The target was an EVE domain-containing protein from Mesangiospermae, possibly a single domain of it.

Target sequence: MGKGKRYWLLKTEPSEWSWSDQEANGGVSKWDGVKNKQAQKNLRSMTLGDLCFFYHSGTKSRCVVGVVEVAREWYADDGEGEGAVDVKAVGEMRRFVDLKEMKGDKGIVKDFVLFRQPRLSVVPVEADVWKKICELGDGFSGDDDDDDGKEDRESSSDES

Starting minibinder: QEYYYYLWLLRLFGYPSLAEALRALAAYRRGGAYESAPPRARRRYDFQANIILAAQRYERRRQQ

All structures and outcomes here were computed, and none was confirmed by experiment.

The first step changed R to Q at position 44, in helix 3 of the starting binder, which served as the baseline. The arginine formed a salt bridge with target D21 and lay against target N25. The variant was a poorer predicted binder and could not be placed reliably on the target. Shorter, uncharged glutamine probably could not replace the pairing with D21.

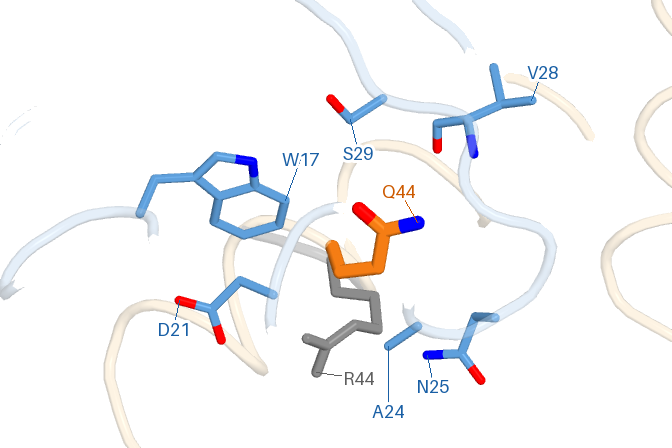
R to Q at position 44, overlaid on the earlier pose, with the old side chain gray, the new one orange and target residues, including D21 and N25, blue. In every panel, a dashed line is a polar contact in that particular model; the description keeps to bonds found in a majority of the models.

Next came L to G at position 9, in helix 1, where the leucine rested on target V28. The predicted effect was strongly negative, and no dependable binding arrangement emerged. Glycine removes the hydrophobic side chain and tends to loosen helices, and either could have contributed.

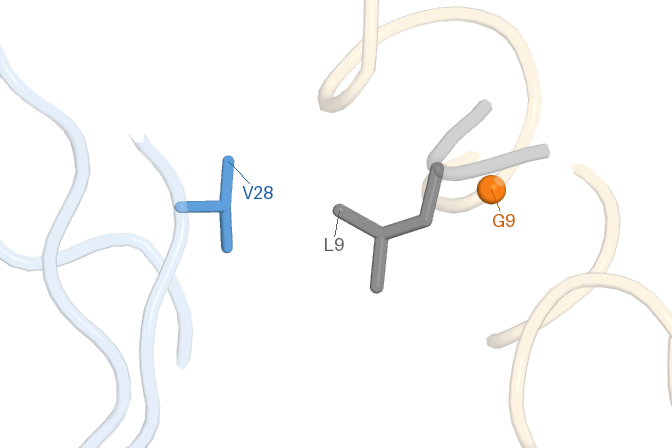
L to G at position 9, beside target V28.

The third step combined R to G at position 43 with R to E at position 44. Binder R43 lay against target W17 and paired with target D32, while R44 engaged target D21 and N25. The combination was predicted to be very damaging. Its placement was uncertain, but losing the salt bridges and bringing a negative charge near D21 were plausible causes.

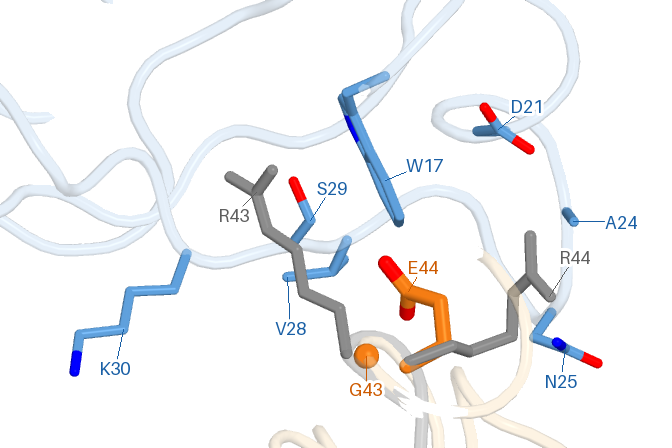
R to G at position 43 and R to E at position 44, overlaid on the earlier pose near target W17, D21 and N25.

In helix 1, F to Q at position 13 replaced a ring that only grazed target N25. The predicted effect was negative, and the binder's position became uncertain. So faint a contact hardly explained the result, though the ring's bulk may have mattered.

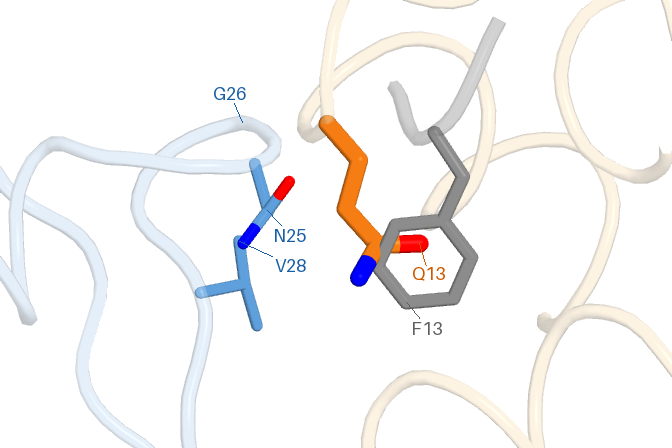
F to Q at position 13, with target N25, G26 and V28.

The fifth step, F to Y at position 47, added a hydroxyl to a helix 3 ring nestled against target V28, S29, K30 and D86. This made a much poorer predicted binder, with no trustworthy model of the complex. The site may have lacked room or a hydrogen-bond partner for the hydroxyl, which is costly to bury unpaired.

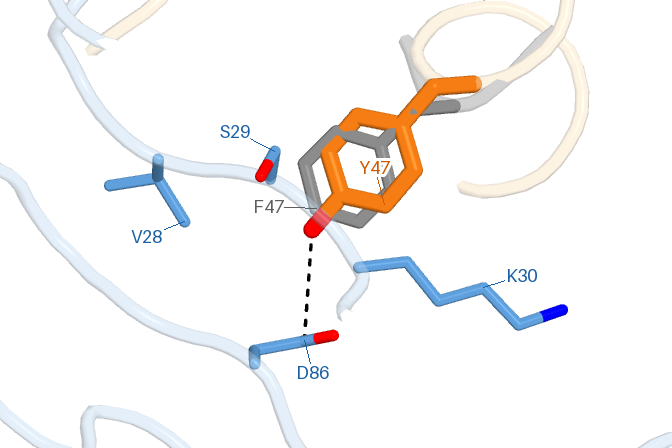
F to Y at position 47, among target V28, S29, K30 and D86.

R to K at position 43 was then paired with F to L at position 47. The arginine had met target W17 and D32, and the phenylalanine target V28 through K30 and D86. Together the edits were predicted to be severely damaging, leaving the binding geometry unresolved. Charge and hydrophobic character were preserved, so shape probably mattered, although neither edit could be singled out.

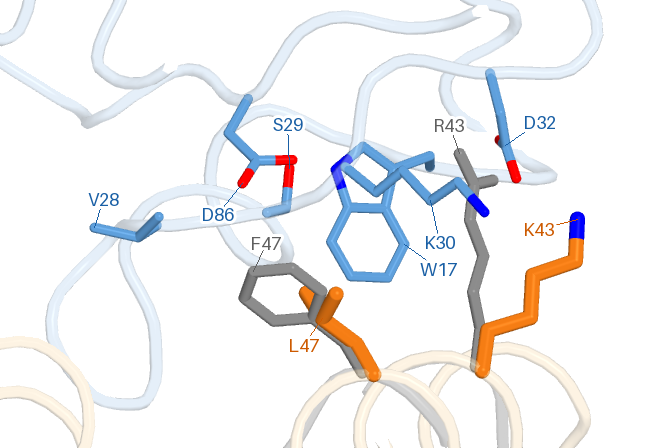
R to K at position 43 and F to L at position 47, overlaid on the earlier pose near target W17, V28, D32 and D86.

The seventh step tried F to W at position 13, where the phenylalanine brushed target N25. The predicted effect was strongly positive, and this variant became the baseline. Tryptophan made a hydrogen bond to the backbone of N25. Its ring NH offers a donor that phenylalanine lacks. Glutamine can donate too, yet had fared poorly, so holding the donor on a large, rigid ring probably mattered.

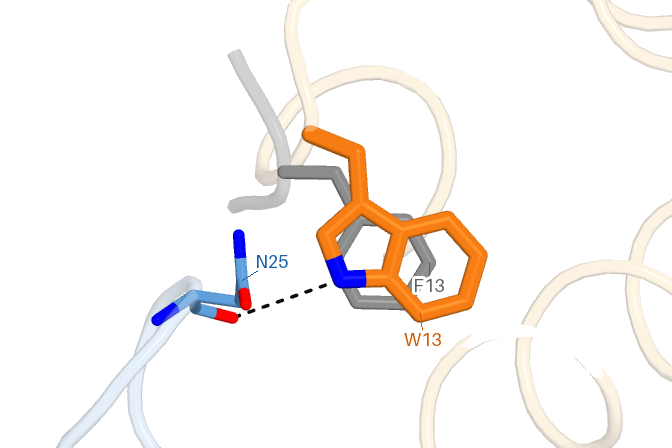
F to W at position 13, beside target N25.

With W13 in place, N to E at position 50 altered a helix 3 residue that had no lasting contact with the target. The result was a better predicted binder and was carried forward as the baseline. The glutamate formed a salt bridge with target K30, which apparently outweighed its closeness to the negative target D77. Elsewhere, binder L12 regained contact with target V28, and binder E2 lost its salt bridge to target R72.

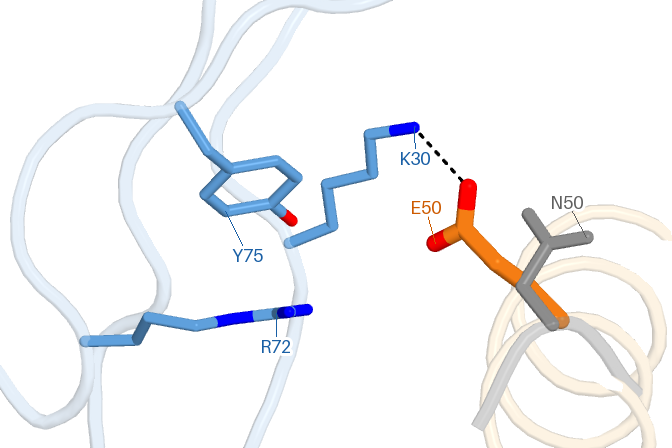
N to E at position 50, with target K30, R72 and Y75.

The ninth step made Y to D at position 6 and L to Q at position 12, both in helix 1. The tyrosine skimmed target R72, and the leucine covered target G26 and V28. The predicted effect was sharply negative. Binder D6 made no persistent contact, while Q12 still touched V28 and hydrogen-bonded to target K88. However, binder Y5 lost target A71, F47 lost target V28, and W13 lost its bond to target N25. The pair seemingly shifted the interface at a cost the new hydrogen bond could not repay.

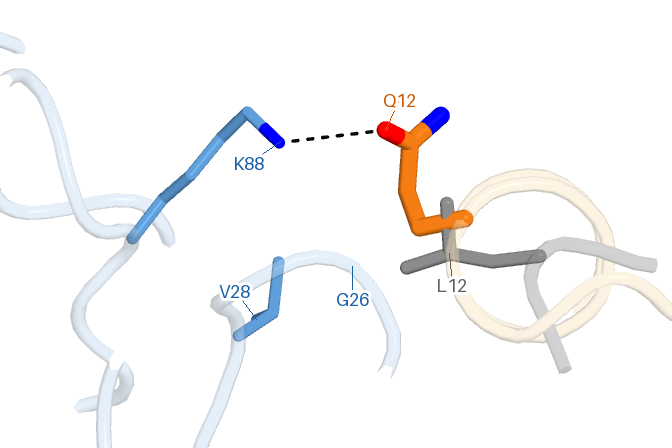
L to Q at position 12, with target G26, V28 and K88.

R to S at position 40 followed, in helix 3. The arginine hydrogen-bonded to the backbone of target S15, leaned on target W17 and D21, and formed a salt bridge with D21. The edit was predicted to be tolerated, with essentially no change, and the baseline kept R40. Serine still touched W17 and D21, suggesting that the arginine's polar bonds brought little net benefit.

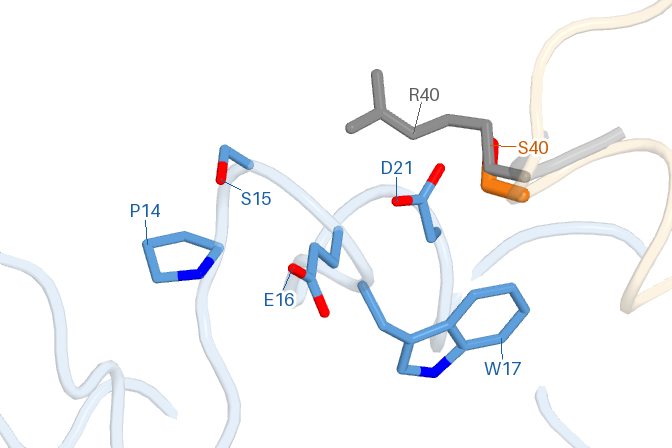
R to S at position 40, with target S15, W17 and D21.

The eleventh step was L to D at position 9, again replacing the leucine against target V28. It gave a far poorer predicted binder with no reliable placement. Burying a charge against valine is unfavorable, and together with the glycine result this suggested a need for a hydrophobic side chain.

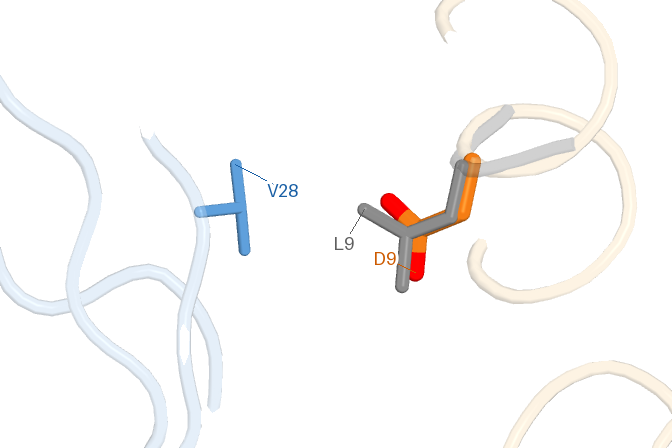
L to D at position 9, overlaid on the earlier pose beside target V28.

Next, R to V at position 40 accompanied A to E at position 41. The arginine reached target S15, W17 and D21, whereas the alanine had no consistent partner on the target. The pair was predicted to be advantageous, and both edits entered the baseline. Valine sat against W17 and D21, and the glutamate made no stable target contact. A compact hydrophobic group may have suited W17, or E41 may have helped the binder's own helix, but the contacts did not settle which.

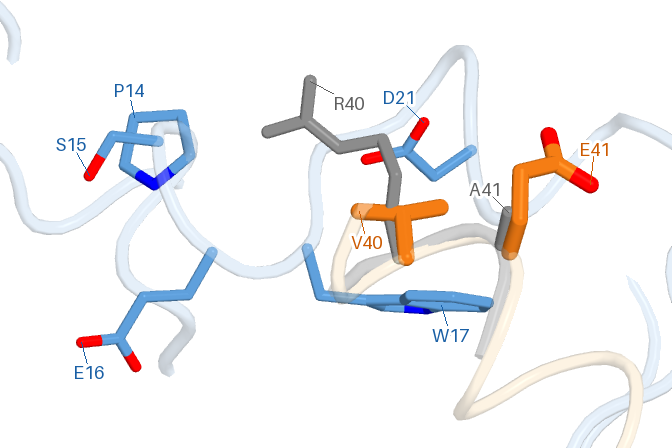
R to V at position 40 and A to E at position 41, near target S15, W17 and D21.

The thirteenth step joined R to D at position 44 with E to S at position 50. In this baseline, R44 lay along target N25 and hydrogen-bonded to it and to the backbone of target D21, while E50 paired with target K30 near target D77. The predicted effect was heavily negative, and the complex could not be modelled with confidence. Repulsion from D21 and loss of the K30 salt bridge could both have contributed.

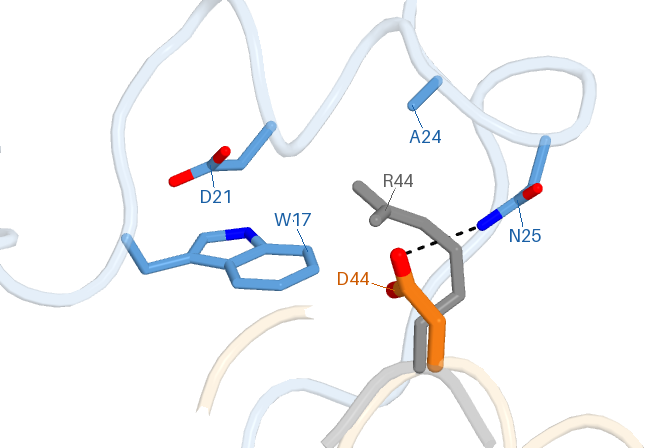
R to D at position 44, with target W17, D21, A24 and N25.

W to F at position 13 then restored the starting residue, replacing a tryptophan that pressed against target N25 and bonded to its backbone. The reversion was a poorer predicted binder. Phenylalanine made only glancing contact with N25, supporting the idea that tryptophan's reach and donor were useful.

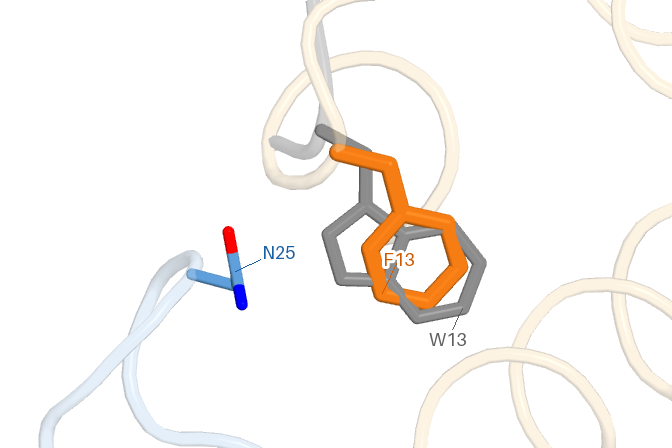
W to F at position 13, beside target N25.

The fifteenth step, R to Y at position 43, exchanged the arginine that lay on target W17 and paired with target D32. It was predicted to be highly damaging. Tyrosine touched both residues and hydrogen-bonded to D32 and the backbone of target K30, but the salt bridge was gone. Neutral contacts apparently could not substitute for the charge pair.

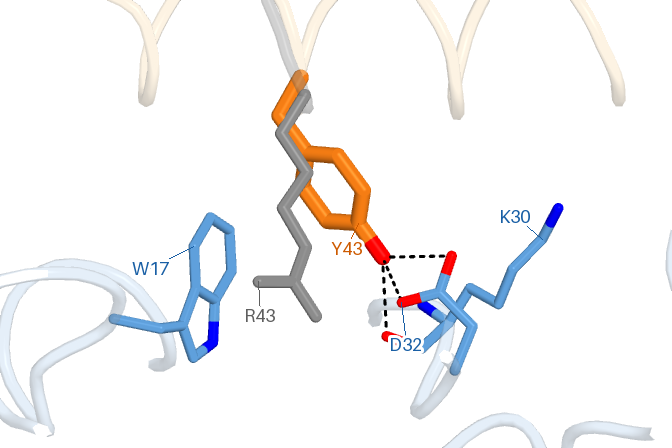
R to Y at position 43, with target W17, K30 and D32.

Then L to I at position 12 was combined with R to V at position 43. The leucine contacted target G26 and V28, and the arginine target W17 and D32. This was a much poorer predicted binder, and its orientation was uncertain. Valine cannot form a salt bridge, and both new residues branch near the backbone, which suits helices less well. Either edit might have been responsible.

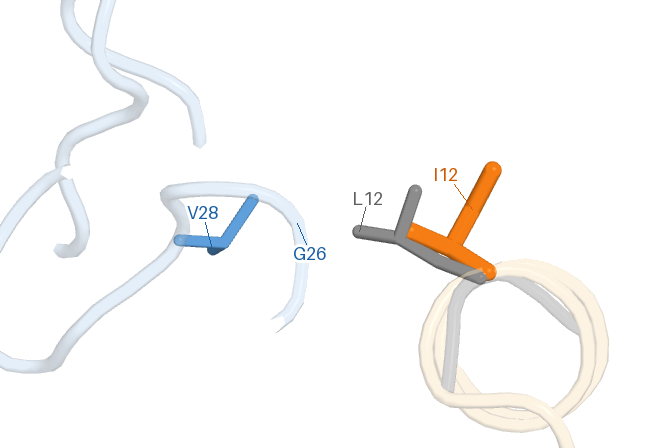
L to I at position 12, overlaid on the earlier pose near target G26 and V28.

The best design overall came from the twelfth step and carried W13, V40, E41 and E50. It was a far better predicted binder than the start, with a confidently modelled interface.

Final sequence: QEYYYYLWLLRLWGYPSLAEALRALAAYRRGGAYESAPPVERRRYDFQAEIILAAQRYERRRQQ

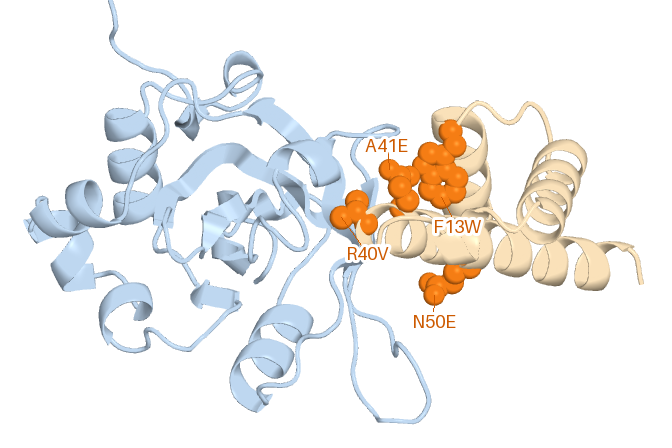
The final complex, with the target pale blue, the binder pale orange and side chains that differ from the start as orange spheres.

In binder helix 1, the predictions favored hydrophobic cover for target V28 from W8, L9 and L12, and tryptophan at position 13 to reach the backbone of target N25. Binder Y5 contacted target A71, R72 and D86, though neither it nor W8 was varied. In helix 3, they favored arginine at 43 for target W17 and D32, arginine at 44 for target D21 and N25, phenylalanine at 47 against the target's strands, and glutamate at 50 for target K30. Position 40 accepted smaller side chains, with valine favored in combination with E41.

The predictions argued against glycine or a negative charge at position 9, glutamine at 13, a ring hydroxyl at 47, and giving up either R43 or R44. Replacing L12 also looked risky, although it was only tested alongside other edits. Added hydrogen bonds were no guarantee of better predicted binding when existing packing or the salt bridge to target D32 was lost.